Editing a minibinder against a pentapeptide repeat protein

The target, a pentapeptide repeat-containing protein from Candidatus Saccharibacteria: MSASKSMDTSEMAVAIRNNDYAGYQRARYPAVTDGDEVVFHDEDFSDVDFAKFNMGFMVFINCNLDGAKHLSGQPITLEKCSAKGIDLRDTSTIINAKQSDLTGMLYDDQTVLANDTIGSTLTDCQLDEQATSFLRERGVTIDE

The starting design, a 63-residue minibinder: GKEEKKQNLLKIQAELLANLEIAMIDDIIFAGFLPESEEKIVKKYRRKMDWVRRVISENIARL

Folding the sequences together gives this model.
Amino acid sequence: MSASKSMDTSEMAVAIRNNDYAGYQRARYPAVTDGDEVVFHDEDFSDVDFAKFNMGFMVFINCNLDGAKHLSGQPITLEKCSAKGIDLRDTSTIINAKQSDLTGMLYDDQTVLANDTIGSTLTDCQLDEQATSFLRERGVTIDE
Amino acid sequence: GKEEKKQNLLKIQAELLANLEIAMIDDIIFAGFLPESEEKIVKKYRRKMDWVRRVISENIARL
């Protein structure tokens, strides 16, 4: 029987907000032996630089990711999030979003996105018209 | 066109799988290379990698 120690996602979120890699790793450690995904609920990640916080898979529910950046290489799932101005320039990933505000999303010619074909991947999201066209040209499914 | 979109999808797959392998190794190191922990960590990341491959395969099939 593995040691049963619940990951403190609250402590993990604080560490990420403070750009505290060591604190992030300490808080994350219990989950590395658990089979469950790390899911952040009700956290503020506005303007966070995710470059050194590699979780392999990122799930956010009712979080603020306004202006967050450096998410490349990590699948991103957003539900009921504010992600205004989320910076997806030079980003290669799979993105799924539901009921989330992506207005002001940043992108460039290095942005390469795919979505999960099994579920709606950008469902009931707020998007600029230009960003919508950009995503559809690249094969991203958008349900309105 | 279609071939360019396929190459982009394969690029995404390669980057995601490489990143998952790095994350897996980092987790094994922080768990202290304990055999029981390593087995659970490998199983966890194998599921994530399989999900990535499935998503990319389905996207390619839609081209």
């Amino acid at each position: 029987m593995s040691a049963s120690k619940s990951m403190d996602t609250s402590e993990m979120a604080v560490a990420i907000r403070n750009n505290d890699y060591a604190g992030y790793q300490r808080a994350r450690y219990p989950a590395v032996t658990d089979g469950d995904e790390v899911v952040f609920h009700d956290e503020d990640f506005s303007d966070v630089d995710f470059a050194k916080f590699n979780m392999g898979f990122m799930v956010f529910i009712n979080c603020n990711l306004d202006g967050a950046k450096h998410l490349s290489g990590q699948p991103i799932t957003l539900e009921k999030c504010s992600a205004k101005g989320i910076d997806l320039r030079d980003t290669s990933t799979i993105i799924n979003a539901k009921q989330s505000d992506l207005t002001g999303m940043l992108y460039d010619d290095q942005t390469v996105l795919a979505n999960d074909t099994i579920g709606s991947t950008l469902t009931d999201c707020q998007l600029d018209e230009q960003a919508t066209s950009f995503l559809r040209e690249r094969g991203v499914t958008i349900d309105e | 066109g279609k071939e360019e979109k396929k190459q982009n999808l394969l690029k995404i797959q390669a980057e995601l799988l490489a990143n998952l392998e790095i994350a897996m190794i980092d987790d094994i190191i922080f768990a202290g290379f304990l055999p029981e922990s390593e087995e659970k960590i490998v199983k966890k990341y194998r599921r994530k990698m399989d999900w990535v491959r499935r998503v990319i395969s389905e996207n390619i099939a839609r081209l």

The binder lays two helices across a long site. In the middle, target F57, P75 and I94 form a nonpolar patch, with V112 nearby. To one side lie the target's R28, V32 and acidic E37, and to the other its loop from N115 to I118. All structures and effects described here are computed predictions, and none has been checked by experiment. Each variant is built on the running best, initially the starting design, and edits always refer to the binder.

Problem: What does D27→Y/K44→H do?

Solution: Computed binding goes down sharply, with no reliable bound arrangement. Binder D27, on helix 1, forms a salt bridge with target R28, while binder K44, on helix 2, hydrogen-bonds to the backbone of target V32. Tyrosine lacks the charge and histidine has less reach, so either could contribute.

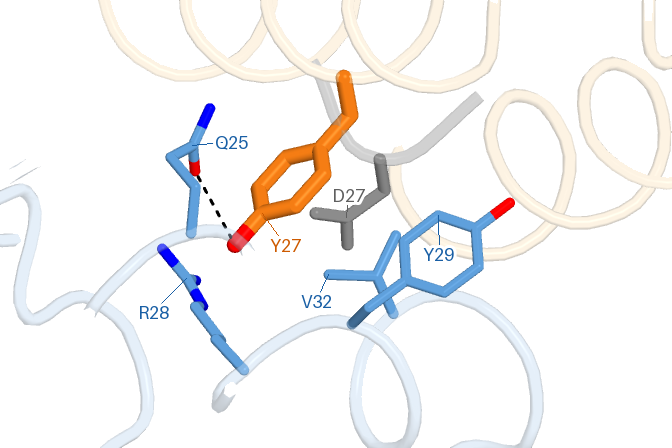
D27→Y, with the old side chain gray, the new one orange, and target Q25, R28, Y29 and V32 blue. In every panel, a dashed line is a polar contact in that particular model; only those that persist from model to model count as bonds in the text.

Problem: How does E15→Y/N59→Q fare?

Solution: It is a far poorer predicted binder, and its placement is uncertain. Binder E15 only grazes target S72 and S92, but binder N59 hydrogen-bonds to the backbone of target N115. Glutamine's extra carbon may misalign that bond, or the tyrosine ring may not fit.

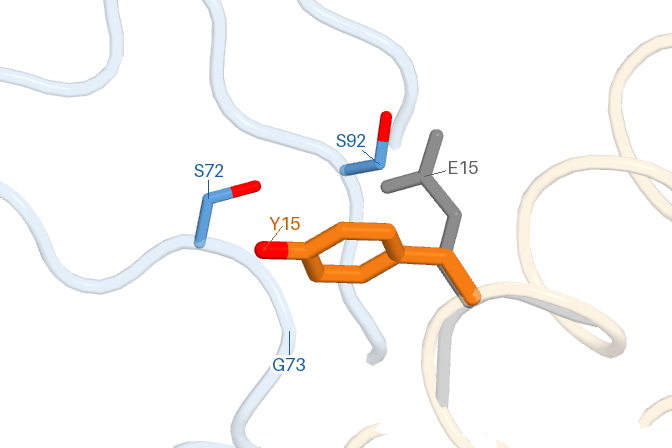
E15→Y, overlaid on the earlier pose, near target S72, G73 and S92.

Problem: What about K5→R/I12→R, early in helix 1?

Solution: This variant is predicted to bind much worse and finds no convincing position. Binder K5 hardly meets target E137, whereas binder I12 nestles against target T93, V112 and L113. Putting a long, charged arginine into that largely nonpolar spot is the likelier cause.

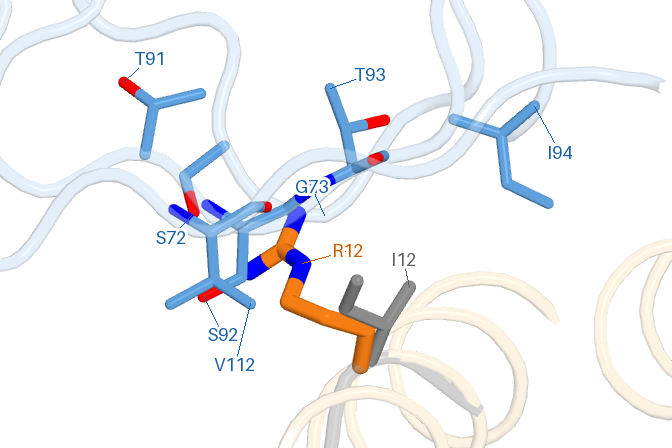
I12→R, overlaid on the earlier pose, near target T93, I94 and V112.

Problem: What follows from K11→G/L16→A/Y45→F?

Solution: Computed binding goes down steeply, leaving the docking unclear. Alanine removes most of binder L16, which rests on target G73, Q74, P75 and I94. Phenylalanine lacks the hydroxyl of binder Y45, a hydrogen-bond partner of target R28. Binder K11 is peripheral, but glycine there could loosen the helix.

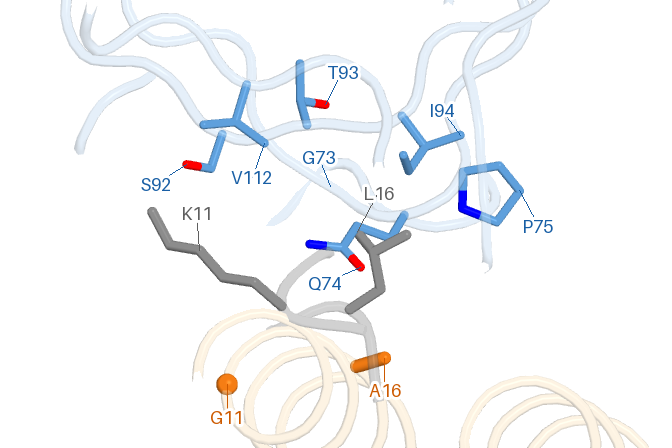
L16→A and K11→G with target G73, P75, S92 and I94.

Problem: How does F30→E/I41→T/R47→G compare?

Solution: It is predicted to bind far worse, with no dependable pose. Binder F30 lies against target Q25 and binder I41 against target V32, and polar replacements may weaken that packing. Binder R47 has no regular partner, although glycine might destabilize helix 2.

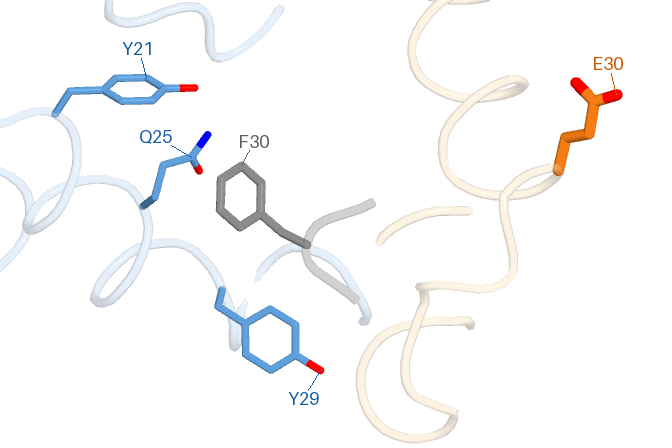
F30→E, superimposed on the earlier pose, with target Y21, Q25 and Y29.

Problem: What happens with L9→P/L20→I/R62→K?

Solution: The result is a much poorer predicted binder that cannot be placed with confidence. Binder L9 scarcely reaches target A114, but proline tends to break helices. The other edits may disturb binder L20's fit on target G56 and binder R62's hold on target T117 and T141.

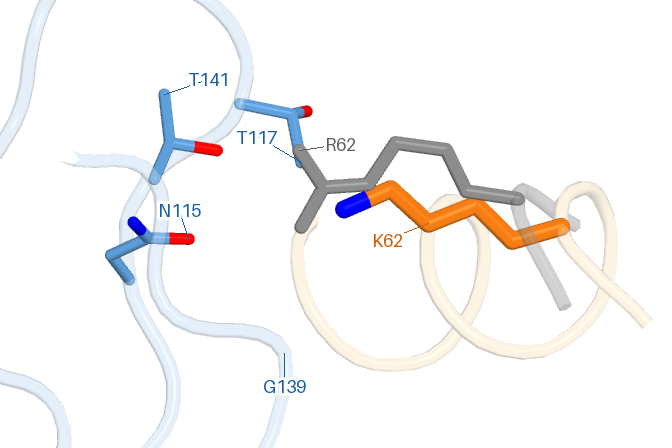
R62→K, superimposed on the earlier pose, with target N115, T117 and T141.

Problem: What is the effect of K40→Y/W51→L/V55→H, all on helix 2?

Solution: Computed binding goes down heavily, and no clear complex emerges. Binder W51 covers target F57, P75, I94 and D116, and binder V55 shares the latter two. A smaller leucine and a polar histidine probably cover this patch less well. Binder K40 only brushes target T33.

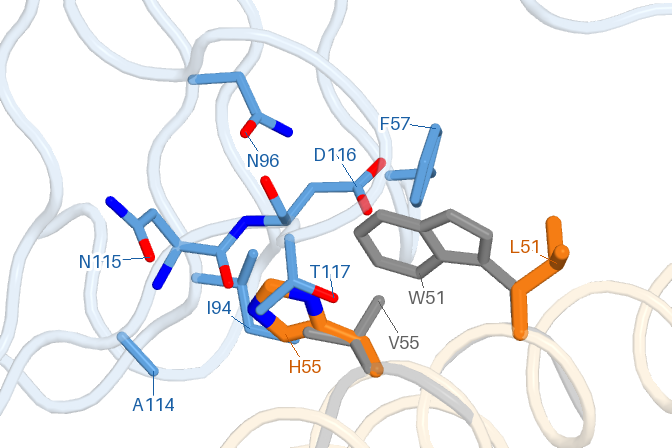
V55→H and W51→L, overlaid on the earlier pose, with target F57, I94 and D116.

Problem: Where does N19→D/D27→E/K40→R lead?

Solution: To a far poorer predicted binder of uncertain orientation, so the starting design remains the running best. Binder N19 hydrogen-bonds to the backbone of target G73, and aspartate cannot donate as an amide does. Glutamate at binder 27 keeps its charge but may meet target R28 awkwardly. Neither explanation is tested alone.

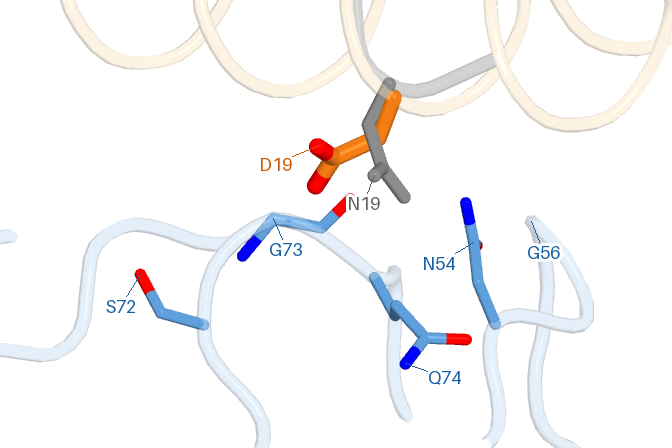
N19→D, set on the earlier pose, with target N54, G73 and Q74.

Problem: What does L16→I/E58→S do?

Solution: Computed binding goes up, and this becomes the running best. Binder I16 keeps target G73, P75 and I94 while trading Q74 for T93, so its branched shape may suit the patch better. Binder S58 gives up glutamate's hydrogen bond and packing with target T117. Elsewhere, binder E15 settles against target G73 and binder R62 leaves target T117. The edits' shares cannot be separated.

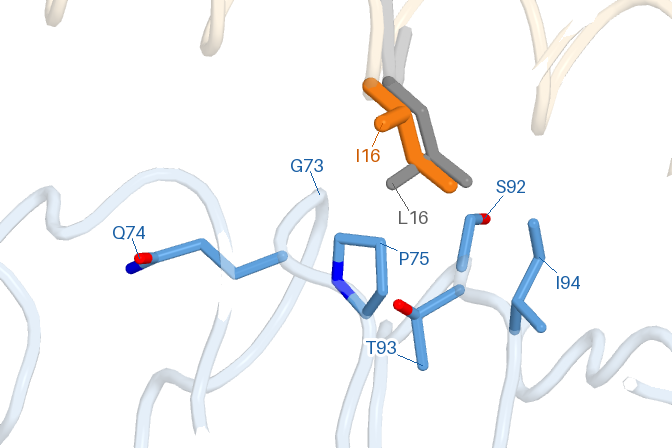
L16→I among target G73, Q74, P75, T93 and I94.

Problem: How does E15→D/F30→L fare?

Solution: It is predicted to bind better, and both edits carry forward. Binder F30 had been lying against target Q25, R26 and Y29, whereas leucine meets R28, Y29 and V32, plausibly a snugger fit along that target helix. The shorter binder D15 loses a hydrogen bond to target S72 and only skims G73 and S92, so its contacts offer no evident reason for the gain.

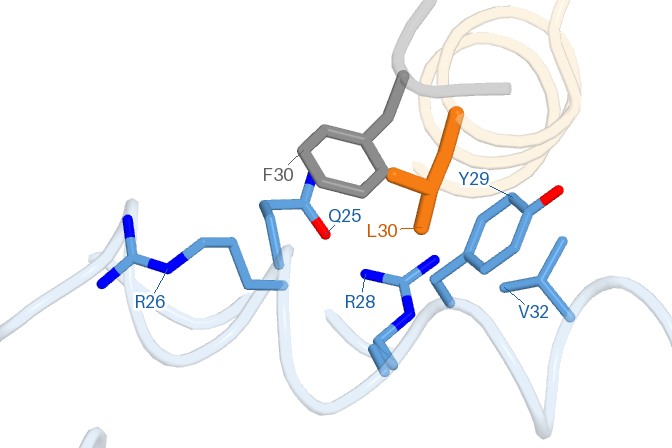
F30→L beside target Q25, R28, Y29 and V32.

Problem: What about K5→H/S58→N?

Solution: Computed binding is about level, and neither edit is kept. Binder H5 gains a hydrogen bond to the backbone of target E137 and leans on R138. Binder S58, which hydrogen-bonds to target T117 in the running best, becomes an asparagine with no lasting contact. Gain and loss may cancel.

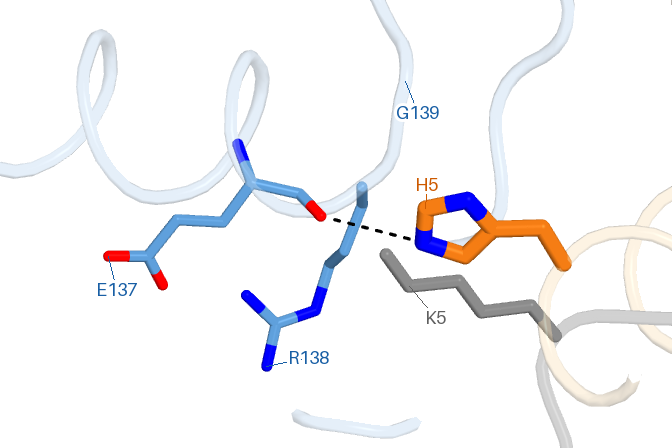
K5→H near target E137, R138 and G139.

Problem: What happens with I28→L/W51→Y/S58→E?

Solution: This is a better predicted binder and the new running best. Binder Y51 gives up tryptophan's contacts with target P75 and I94, but stays on F57 and D116 and hydrogen-bonds to N96 and D116. A ring with a hydroxyl seems suited to this border between nonpolar and polar surface. Binder 58 returns to glutamate, touching target I118 but sitting near the like charge of D116. Binder 28 stays off the interface, while binder S37 and K40 pick up target T33 and D34, respectively. Tyrosine is a plausible contributor, though it is not isolated.

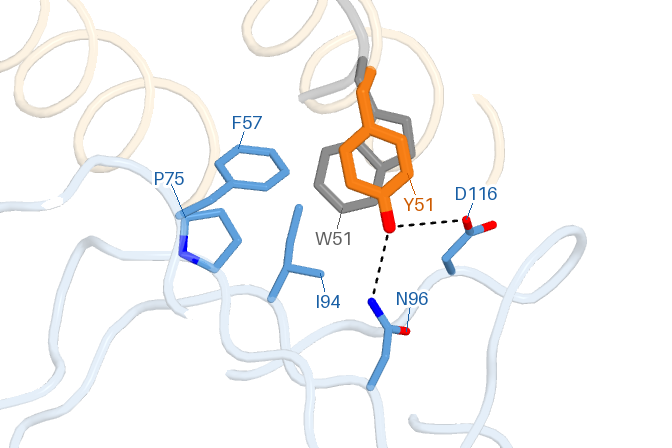
W51→Y with target F57, P75, I94, N96 and D116.

Problem: How does N19→H/Y45→R compare?

Solution: Computed binding goes down a long way. Binder H19 keeps a backbone hydrogen bond with target N54 but loses asparagine's bond and packing at target G73. Binder Y45, by now only grazing target M55, becomes an arginine close to target R28. Both the lost bond and charge repulsion could matter.

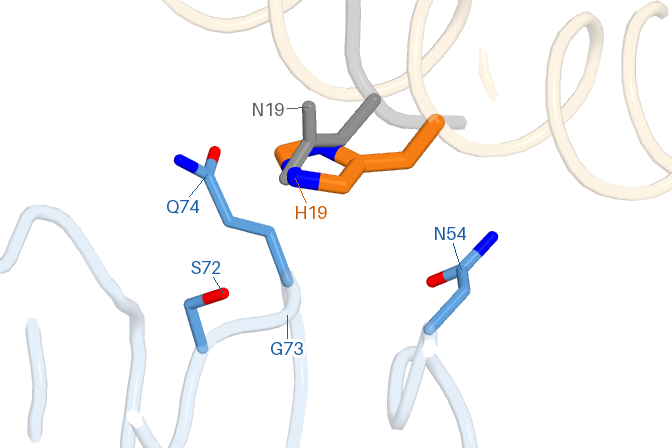
N19→H near target N54, S72, G73 and Q74.

Problem: What is the effect of Q7→E/I22→K?

Solution: Predicted binding is essentially unchanged, so the running best stands. Binder 7 makes no steady contact in either form, and binder 22 just brushes target N54 in both. Contacts reshuffle around target T33 and D34, but these marginal helix 1 positions appear to tolerate charge.

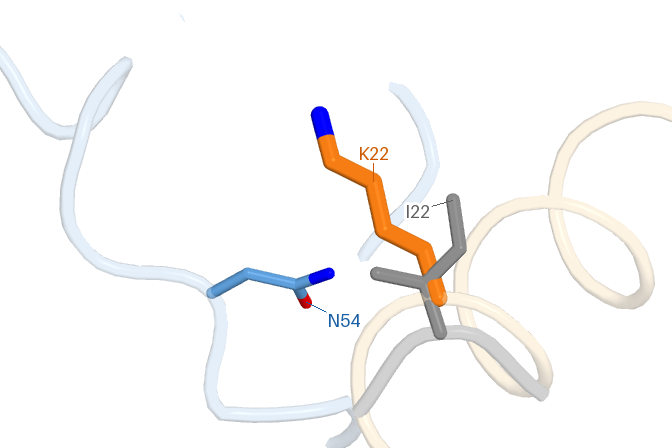
I22→K beside target N54.

Problem: What follows from Q7→E/E39→K/K48→H?

Solution: The variant is predicted to bind much worse. Binder K48's salt bridge to target E37 disappears, and histidine instead engages target Q74 and P75 alongside F57. The binder shifts, pulling its N8 off target V112 and its I12 off target T93 and L113. Binder 7 and 39 have no regular contacts before or after, so any effect of theirs is presumably indirect.

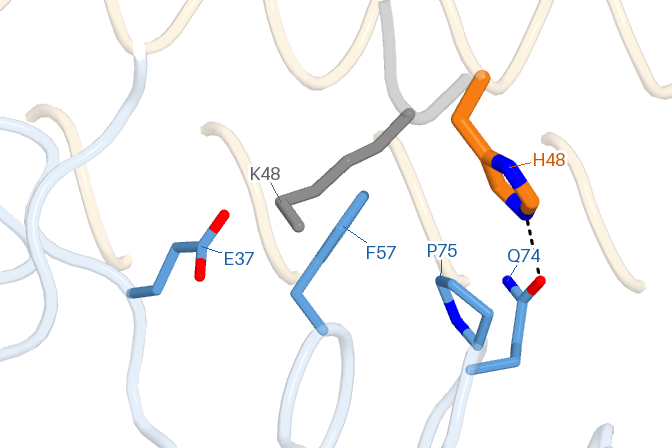
K48→H with target E37, F57, Q74 and P75.

Problem: And what does I22→K/K48→H do?

Solution: Computed binding holds roughly steady, and the edits are not adopted. Here binder H48 stays on target F57 and replaces the salt bridge to target E37 with a hydrogen bond. Binder R47 bridges to target E37 and binder K40 to target D34, perhaps compensating. Histidine alone therefore seems insufficient to explain the previous drop, which may involve E39→K or the combination.

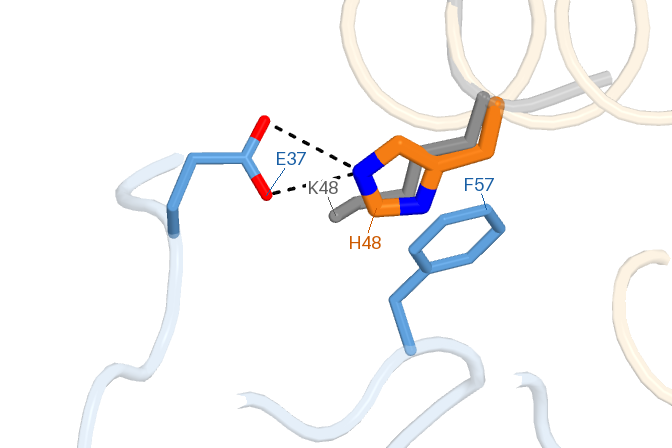
K48→H with target E37 and F57.

Problem: How does I22→K/I25→E/R54→K fare?

Solution: It is a poorer predicted binder and is set aside. Binder R54 forms a salt bridge with target D116 that lysine, shorter and lacking arginine's broad charged tip, does not maintain. That loss is the likeliest cause, since I22→K appears in two neutral variants and binder 25 has no stable contact. Still, binder S37 and K40 also lose their earlier holds on the target, and an indirect effect of I25→E remains possible.

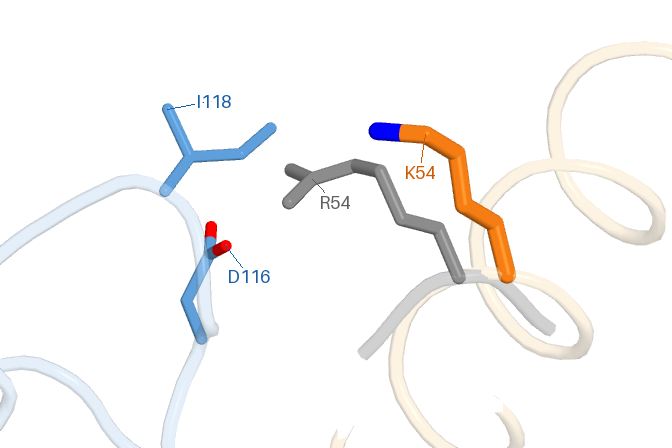
R54→K near target D116 and I118.

The best design overall carries E15→D/L16→I/I28→L/F30→L/W51→Y and is predicted to bind far better than the start, with a confidently modelled interface: GKEEKKQNLLKIQADILANLEIAMIDDLILAGFLPESEEKIVKKYRRKMDYVRRVISENIARL

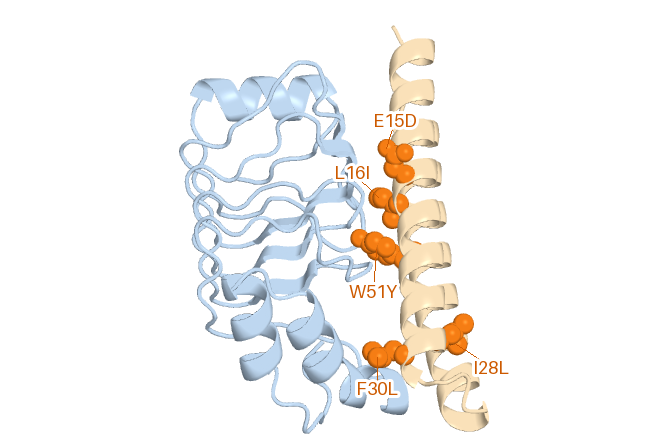
The final complex, with the target pale blue, the binder pale orange, and side chains that differ from the start as orange spheres.

What does this target want? The predictions favor a nonpolar core of moderately sized side chains: binder I12 on target T93 and V112 to A114, binder I16 on target P75 and I94, binder L20 and V52 on target F57, and binder V55 on target I94. The favored design also puts leucine at binder 30, against target Y29 and V32, and at binder 51 an aromatic ring that can hydrogen-bond to target N96 and D116.

Around that core, they favor matched charges: binder D27 with target R28, binder R54 with target D116, and binder K48 with target E37, though histidine at 48 is tolerated in one setting. Asparagines at binder 19 and 59 supply hydrogen bonds to the target backbone at G73 and N115. Binder 5, 7 and 22 look more forgiving.

Because every variant combines edits, the warnings are inferences. The predictions argue against charging or sharply shrinking the nonpolar core, placing proline or glycine within the helices, replacing the backbone-binding asparagines, and bringing arginine at binder 45 up against target R28.